# Side-chain swaps in a minibinder against neuroglobin

The target is neuroglobin: MELPEPELIRQSWREVSRSPLEHGTVLFARLFDLEPDLLPLFQYNCRQFSSPEDCLSSPEFLDHIRKVMLVIDAAVTNVEDLSSLEEYLAGLGRKHQAVGVKLSSFSTVGESLLYMLEKCLGPAFTPATRAAWSQLYGAVVQAMSRGWGGE

The starting minibinder is: MINKLVELLRVIREALKAVPRREAIFRIIFLVLKVAEEGVTREEADELLRLLEEYASELPREYRRKIERIIRYLRRELREEFRRRQ

The two are predicted to dock like this:
Amino acid sequence: MELPEPELIRQSWREVSRSPLEHGTVLFARLFDLEPDLLPLFQYNCRQFSSPEDCLSSPEFLDHIRKVMLVIDAAVTNVEDLSSLEEYLAGLGRKHQAVGVKLSSFSTVGESLLYMLEKCLGPAFTPATRAAWSQLYGAVVQAMSRGWGGE
Amino acid sequence: MINKLVELLRVIREALKAVPRREAIFRIIFLVLKVAEEGVTREEADELLRLLEEYASELPREYRRKIERIIRYLRRELREEFRRRQ
């Protein structure tokens, strides 16, 4: 099993983490562009958003973006030993399954993450850095999938 | 509160470059995530604050001061949150 290059992950995340809400918004805007059927899953006070723009401006969704960025922060912080987060990530997987998110949608999330990193870093987002992030994200999804059962 | 937790993790990442104490932060990171999900018990919140104080005390002044400021914020906000729950 190959481990992601920790320094490439930490260096690239340093820039993104200076403005986590701004970059998380780029991630989710891309996500809704690629998979619009995810928008109806975000409901607060029993109300759906009429558009991605409406969703991305709501305080409740901005809090969700912050939580997603915090989970990525935690994975980056523990990049050399993700086993310490496996229980948490499995529980996160169970929560997403319970609200109707399909495991396959996390492939789209991964593409949106790489898109955001590319937009933030430009030429600094080298093929090596992209590969490192793909490996890290794959490990995160694998840990989440352990909570994703028919059980 | 989440913005402060993001700031905390960023400071920890910087501190780990100077003082690589990864085992010290495993439980801290888990508890931070539980705070963010509002699923932390009072015992777990007290544990988080104690671990952060212990961790910060072993860091260079630059990082220690940043973490101590965040600890004061978290102590206040968590104390208020538990008062409201009861």
């Amino acid at each position: 099993m190959e481990l992601p290059e920790p320094e490439l992950i930490r260096q690239s995340w340093r820039e993104v983490s200076r403005s986590p809400l701004e970059h998380g918004t780029v991630l989710f805007a891309r996500l809704f562009d690629l998979e619009p059927d995810l928008l109806p899953l975000f409901q607060y006070n029993c109300r759906q958003f009429s558009s991605p723009e409406d969703c991305l401006s709501s305080p409740e969704f901005l809090d969700h973006i912050r939580k997603v960025m915090l989970v990525i922060d935690a994975a980056v912080t523990n990049v050399e030993d993700l086993s310490s987060l496996e229980e948490y990530l499995a529980g996160l997987g169970r929560k997403h399954q319970a609200v109707g998110v399909k495991l396959s949608s996390f492939s789209t999330v991964g593409e949106s993450l790489l898109y955001m990193l590319e937009k933030c870093l430009g030429p600094a987002f080298t093929p090596a850095t992209r590969a490192a992030w793909s490996q890290l994200y794959g490990a995160v999804v694998q840990a989440m999938s352990r909570g994703w059962g028919g059980e | 509160m989440i913005n402060k937790l993001v700031e905390l993790l960023r400071v920890i990442r910087e501190a780990l470059k100077a003082v690589p104490r990864r085992e010290a932060i495993f439980r801290i990171i888990f508890l931070v995530l539980k705070v963010a999900e509002e699923g932390v018990t009072r015992e777990e919140a007290d544990e988080l604050l104690r671990l952060l104080e212990e961790y910060a005390s072993e860091l260079p002044r630059e990082y220690r001061r940043k973490i101590e400021r965040i600890i004061r914020y978290l102590r206040r906000e968590l104390r208020e949150e538990f008062r409201r729950r009861q």

All structures and binding outcomes here are computed predictions, not measurements.

## Mutant 1: p.Arg13Met

The binder swap p.Arg13Met comes out far behind in the prediction against the reference, the best design so far, here the starting sequence. Binder Arg13 forms a salt bridge with target Asp73 and hydrogen bonds to target Ser17 and Thr77. Methionine can do neither, which probably explains why the model cannot place this mutant reliably.

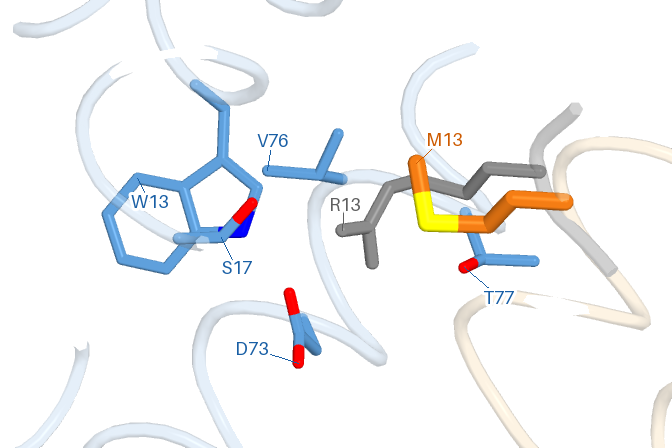
The swap p.Arg13Met, with the old side chain gray, the new one orange, and target residues including Ser17, Asp73 and Thr77 blue. These views use one predicted model apiece and draw its polar contacts as dashes; only those that persist from model to model count as bonds in the text.

## Mutant 2: p.Phe30Tyr + p.Ala36Phe

With p.Phe30Tyr + p.Ala36Phe, the modelled interaction gets weaker. Binder Phe30 rests against target Tyr88, while binder Ala36 just reaches target Lys67 and Leu70. Either the added hydroxyl or the new ring may fit poorly, but the mutant's placement is too uncertain to tell.

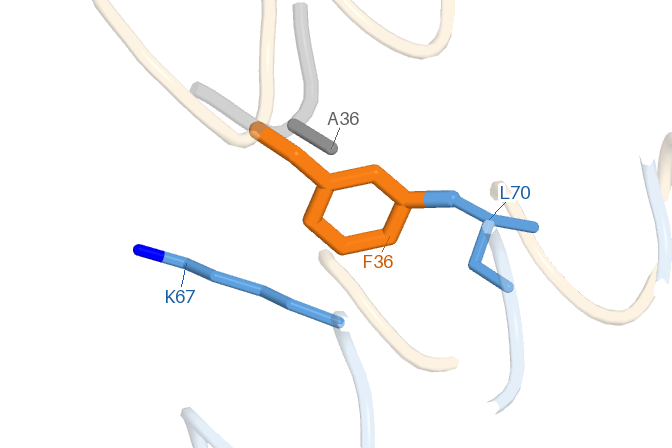
The swap p.Ala36Phe beside target Lys67 and Leu70.

## Mutant 3: p.Leu33Tyr

The p.Leu33Tyr mutant is far less likely to bind, by the model. Binder Leu33 sits in a hydrophobic patch formed by target Leu70, Val71, Ala74 and Tyr88. No dependable complex emerges with tyrosine, which is plausibly too long and too polar at its tip for this space.

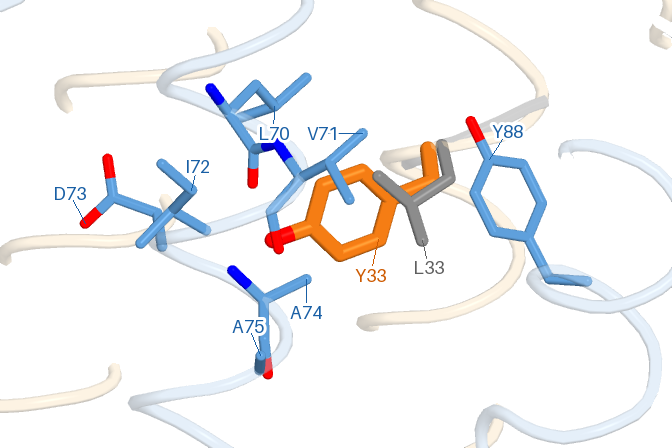
The p.Leu33Tyr mutant overlaid on the reference pose, near target Leu70, Val71, Ala74 and Tyr88.

## Mutant 4: p.Leu33Trp + p.Ala36Tyr

The pair p.Leu33Trp + p.Ala36Tyr falls far behind in the prediction. Both swaps put large rings where smaller side chains meet target Leu70, and the resulting arrangement is uncertain. Crowding at binder position 33 would agree with the previous mutant, although position 36 may contribute.

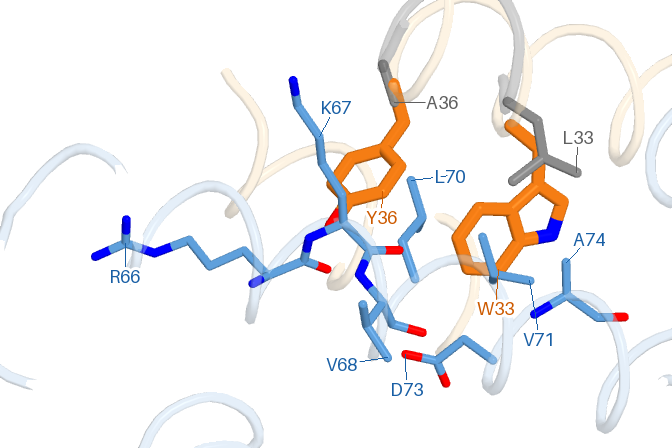
The p.Leu33Trp + p.Ala36Tyr mutant overlaid on the reference pose, near target Lys67, Leu70, Val71 and Ala74.

## Mutant 5: p.Leu5Ile + p.Val32Leu

Combining p.Leu5Ile + p.Val32Leu weakens the modelled interaction. Both original residues lie against target Leu70, and the mutant has no trustworthy placement. Since the replacements are also hydrophobic, shape seems to matter at one or both positions.

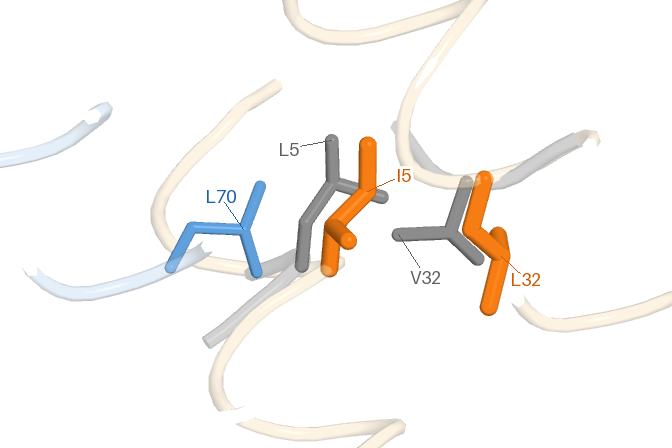
The swaps p.Leu5Ile + p.Val32Leu around target Leu70.

## Mutant 6: p.Arg22Pro

By the model, p.Arg22Pro makes binding less likely. Binder Arg22 forms a salt bridge with target Glu80 and a hydrogen bond to the backbone of target Thr77. Proline offers neither, and this reference may depend on that support, as the mutant does not dock convincingly.

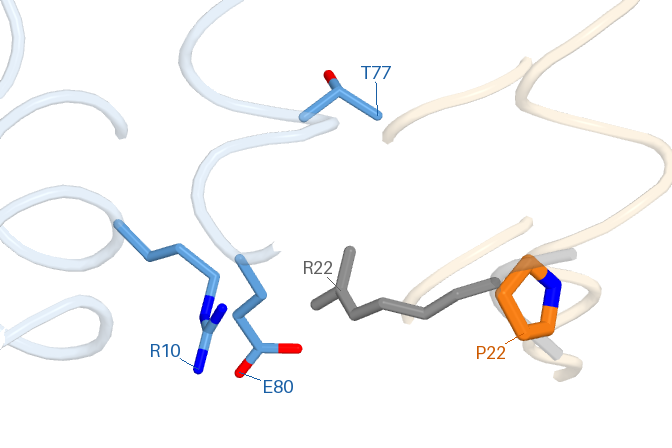
The swap p.Arg22Pro with target Arg10, Thr77 and Glu80.

## Mutant 7: p.Arg13Phe + p.Phe26His

The prediction puts p.Arg13Phe + p.Phe26His behind the reference. Phenylalanine cannot keep the salt bridge to target Asp73, and histidine replaces a ring lying against target Asn78, Asp81 and Ser84. The lost charge is a likely cause, but the new contacts are uncertain and the swaps cannot be separated.

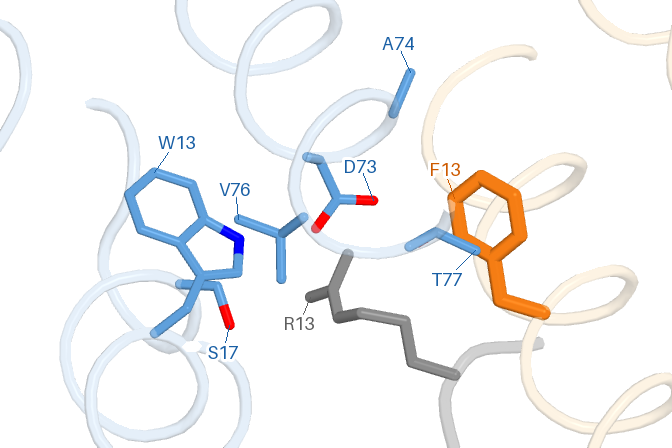
The swap p.Arg13Phe near target Ser17, Asp73 and Thr77.

## Mutant 8: p.Ile2Gln + p.Glu37Ile

The modelled interaction weakens with p.Ile2Gln + p.Glu37Ile. Binder Ile2 lies along target Arg66 and Lys67, while binder Glu37 hydrogen-bonds to target Tyr88 and pairs with target Lys95. Losing nonpolar packing or polar bonding could each be responsible, and no reliable structure settles which.

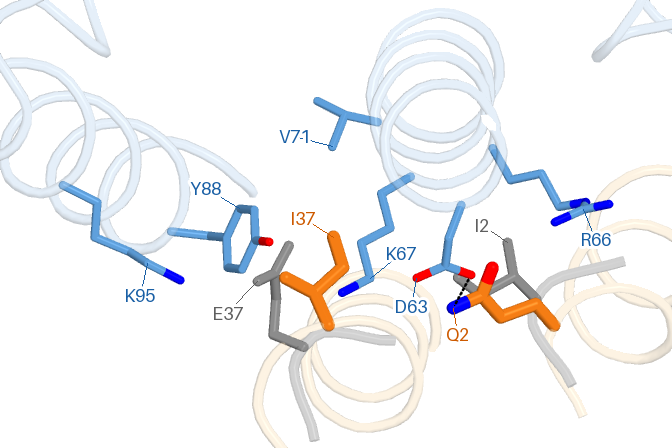
The swaps p.Ile2Gln + p.Glu37Ile with target Arg66, Lys67, Tyr88 and Lys95.

## Mutant 9: p.Ile29Val

The p.Ile29Val mutant comes out far ahead in the prediction and becomes the reference. Valine keeps isoleucine's contacts with target Ala74 and Thr77 and adds target Asn78. Elsewhere, binder Arg13 gains a hydrogen bond to the backbone of target Asp73, and binder Glu14 a salt bridge with target Arg14. The smaller side chain probably lets the binder's helices settle closer.

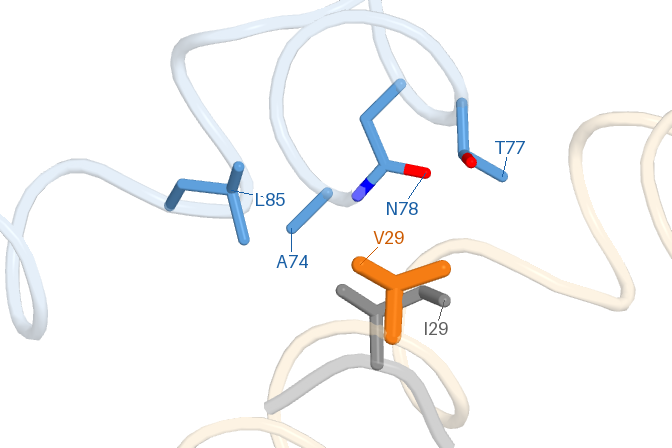
The swap p.Ile29Val among target Ala74, Thr77, Asn78 and Leu85.

## Mutant 10: p.Asn3Glu

Adding p.Asn3Glu leaves the prediction about level, so it is not kept. Binder Asn3 only grazes target Arg66, whereas glutamate forms a salt bridge with it. An extra charge pair need not bring a net gain, perhaps because both partners give up water to form it.

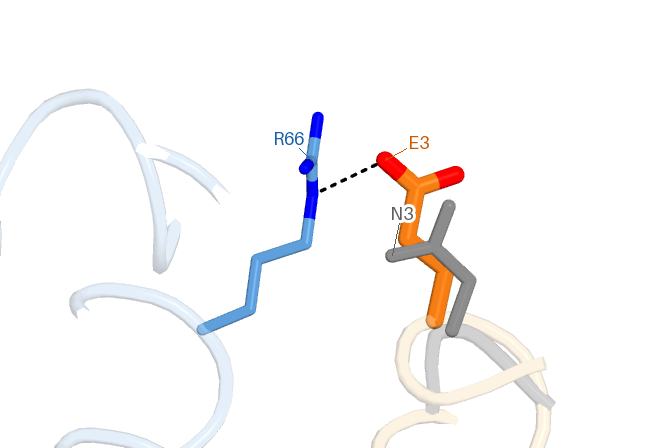
The swap p.Asn3Glu beside target Arg66.

## Mutant 11: p.Glu14Trp + p.Phe30Leu

The p.Glu14Trp + p.Phe30Leu mutant is about as likely to bind, by the model, and the reference stays. Tryptophan gives up the salt bridge to target Arg14. Leucine only brushes target Tyr88, where phenylalanine lay against both it and target Glu87. These contacts may be dispensable, or offset by binder Arg10 now meeting target Ser17.

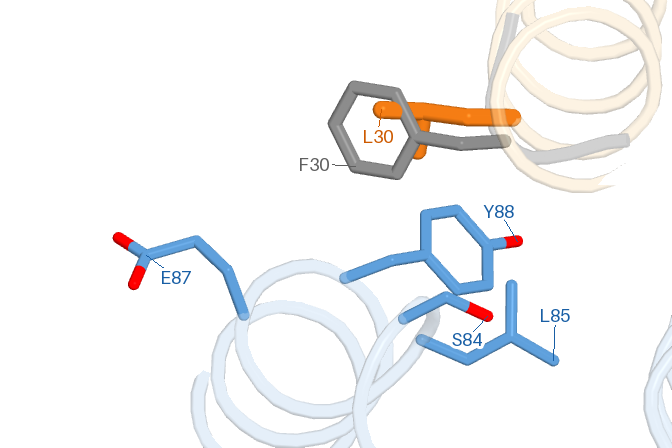
The swap p.Phe30Leu near target Ser84, Leu85, Glu87 and Tyr88.

## Mutant 12: p.Phe26Asn

With p.Phe26Asn, the modelled interaction gets stronger, and the swap is carried forward. The old ring lies against a polar surface of target Asn78, Asp81 and Ser84. Asparagine keeps touching that serine and hydrogen-bonds to the aspartate, apparently a better chemical match. Binder Arg13 also gains contact with target Val76, and binder Arg22 bonds to the backbone of target Thr77.

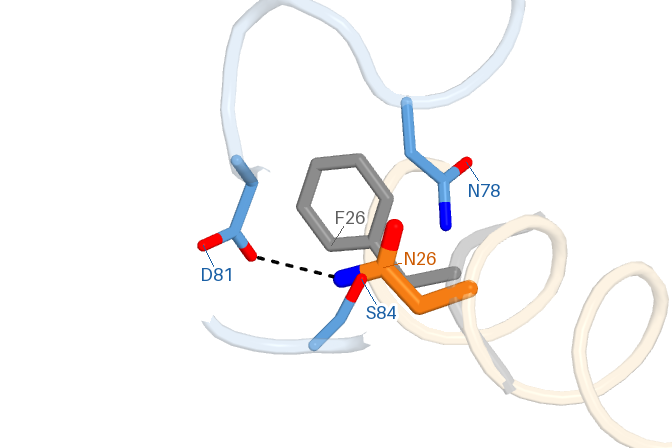
The swap p.Phe26Asn facing target Asn78, Asp81 and Ser84.

## Mutant 13: p.Val29Leu

The swap p.Val29Leu drops the design far behind in the prediction. Leucine still meets target Thr77 and Asn78 but loses target Ala74, and the hydrogen bonds just gained by binder Arg22 and Asn26 disappear. Like isoleucine, it seems too large for a close fit here.

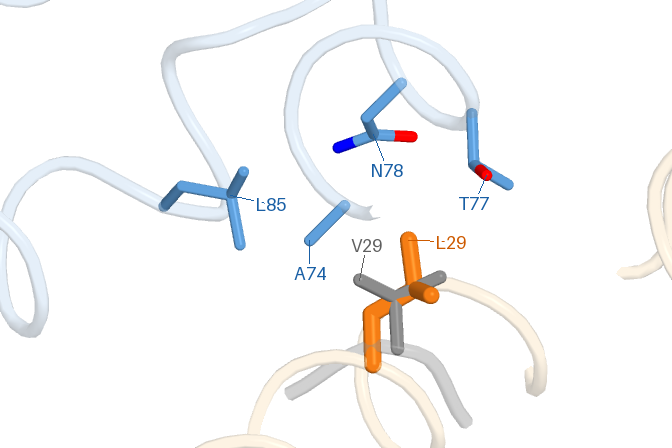
The swap p.Val29Leu among target Ala74, Thr77, Asn78 and Leu85.

## Mutant 14: p.Asn3Glu + p.Leu16Met

Together, p.Asn3Glu + p.Leu16Met make binding more likely, by the model, and both enter the reference. Binder Glu3 again pairs with target Arg66, while methionine, like leucine, only skims target Thr77. Binder Arg10 reaches target Arg18, as binder Arg22 loses its bond to target Thr77 and binder Phe30 leaves target Tyr88. Glutamate alone was neutral in an earlier reference, so the contacts do not clearly explain the gain.

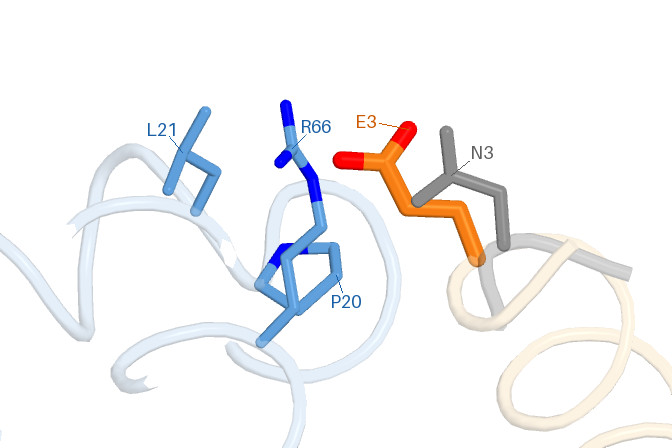
The swap p.Asn3Glu with target Pro20, Leu21 and Arg66.

## Mutant 15: p.Val6Ser + p.Phe30Val

The pair p.Val6Ser + p.Phe30Val comes out ahead in the prediction and is kept. Binder Val6 presses against target Ser17, Pro20 and Leu70, whereas serine lightly touches target Leu70 and Asp73. At binder position 30, a ring with no steady partner becomes a valine just reaching target Ser84 and Leu85. Less bulk may ease the fit, since binder Asn26 now nestles against target Asp81, but neither swap can be credited alone.

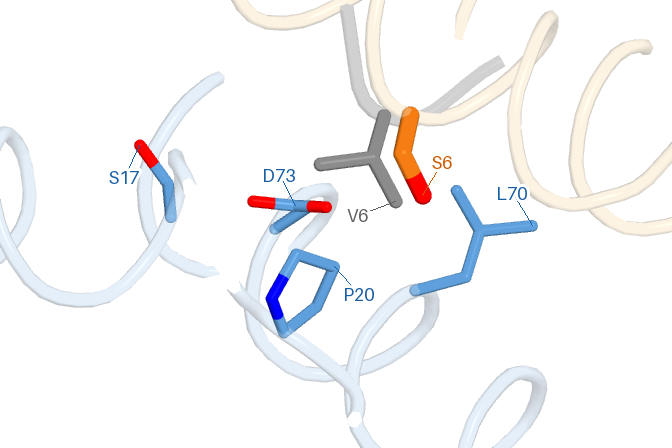
The swap p.Val6Ser near target Ser17, Pro20, Leu70 and Asp73.

## Mutant 16: p.Arg22Pro

On this reference, p.Arg22Pro leaves the modelled interaction essentially unchanged and is not adopted. Salt bridges to target Glu80 and Asp81 vanish, while binder Arg13 gains a hydrogen bond to target Ser17. The same swap set the starting design back, suggesting that the interface now depends less on binder Arg22.

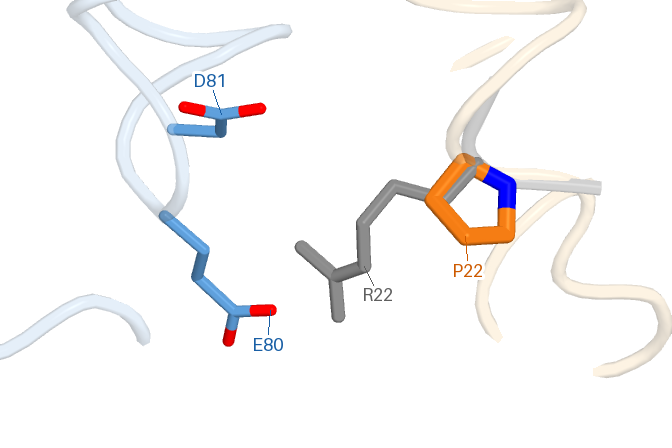
The swap p.Arg22Pro beside target Glu80 and Asp81.

## Mutant 17: p.Ser6Lys

The model finds p.Ser6Lys less likely to bind. Lysine trades serine's light contacts for target Pro20. Meanwhile, binder Ile2 loses target Leu70, binder Glu3 its salt bridge to target Arg66, and binder Arg10 its bond to the backbone of target Ser17. The long, charged side chain may displace the binder's first helix.

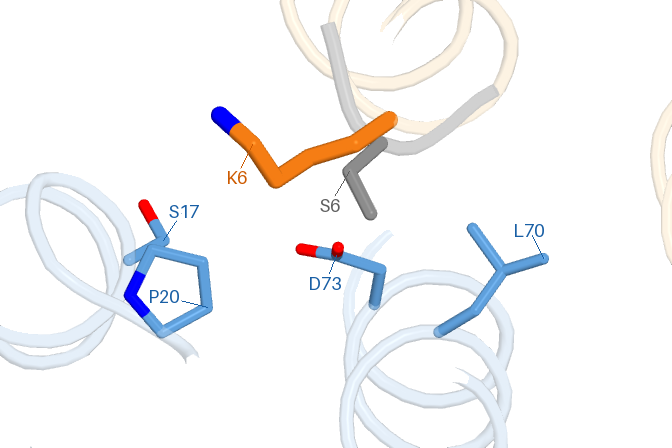
The swap p.Ser6Lys near target Ser17, Pro20, Leu70 and Asp73.

## Mutant 18: p.Glu3Ala + p.Arg13Tyr

With p.Glu3Ala + p.Arg13Tyr, the modelled interaction gets much weaker. Alanine drops the salt bridge to target Arg66. Tyrosine abandons arginine's network with target Asp73, Val76 and Thr77, meeting target Arg10 and Arg14 instead. The earlier methionine mutant suggests that losing binder Arg13 matters, though both swaps may contribute.

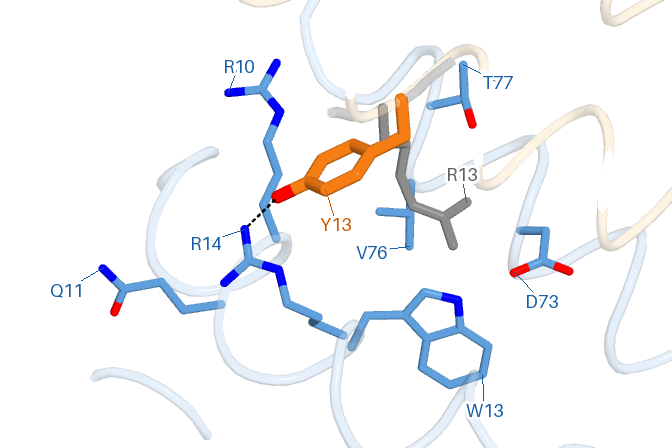
The swap p.Arg13Tyr with target Arg10, Arg14, Asp73, Val76 and Thr77.

## Mutant 19: p.Met16Gln + p.Arg22His

The prediction for p.Met16Gln + p.Arg22His is about even with the reference, which stays. Neither new residue holds a steady contact, so a faint touch on target Thr77 and the salt bridges to target Glu80 and Asp81 are lost. Binder Arg21 may compensate through new hydrogen bonds to target Asn78 and the backbone of target Thr77.

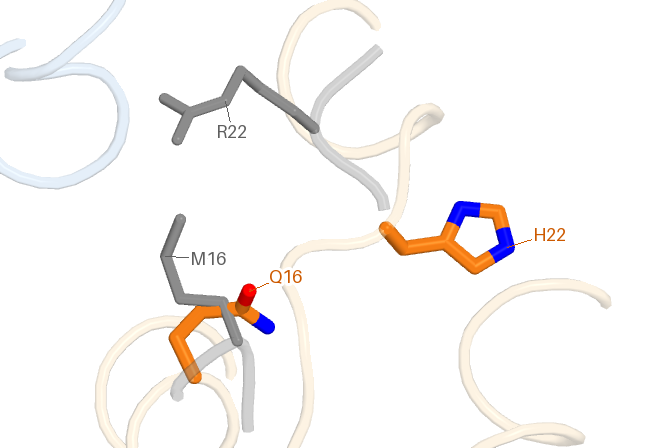
The swaps p.Met16Gln + p.Arg22His, with the reference binder overlaid on the new pose and no target residue close enough to draw.

## What neuroglobin wants from a binder

The best design overall is mutant 15, far ahead of the start in the prediction and with a confidently modelled interface. It carries p.Asn3Glu + p.Val6Ser + p.Leu16Met + p.Phe26Asn + p.Ile29Val + p.Phe30Val.

Its sequence is: MIEKLSELLRVIREAMKAVPRREAINRIVVLVLKVAEEGVTREEADELLRLLEEYASELPREYRRKIERIIRYLRRELREEFRRRQ

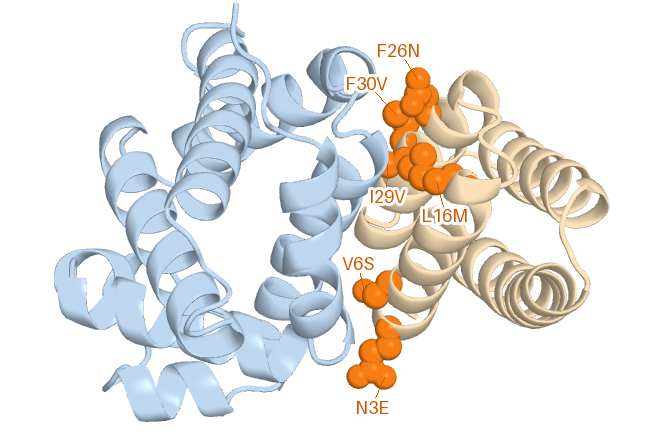
The final complex, with neuroglobin pale blue, the binder pale orange, and side chains that differ from the start as orange spheres.

The predictions favor closely fitting aliphatic side chains over target Leu70, Val71 and Ala74, supplied by binder Leu5, Leu9, Val29, Val32 and Leu33. Size appears critical at binder position 29, where valine far outperforms isoleucine and leucine.

Around this core, they favor matched polar groups: binder Arg13 against target Asp73 and Thr77, and binder Asn26 against target Asp81 and Ser84. Binder Glu3 and Glu37 complement target Arg66 and Lys95, although evidence for their benefit comes only from paired swaps, as it does for binder Ser6 and Val30. The salt bridges of binder Glu14 and Arg22 appear replaceable in the later references.

The predictions argue against replacing binder Arg13, enlarging Val29, putting a large aromatic ring at position 33, or placing lysine at position 6.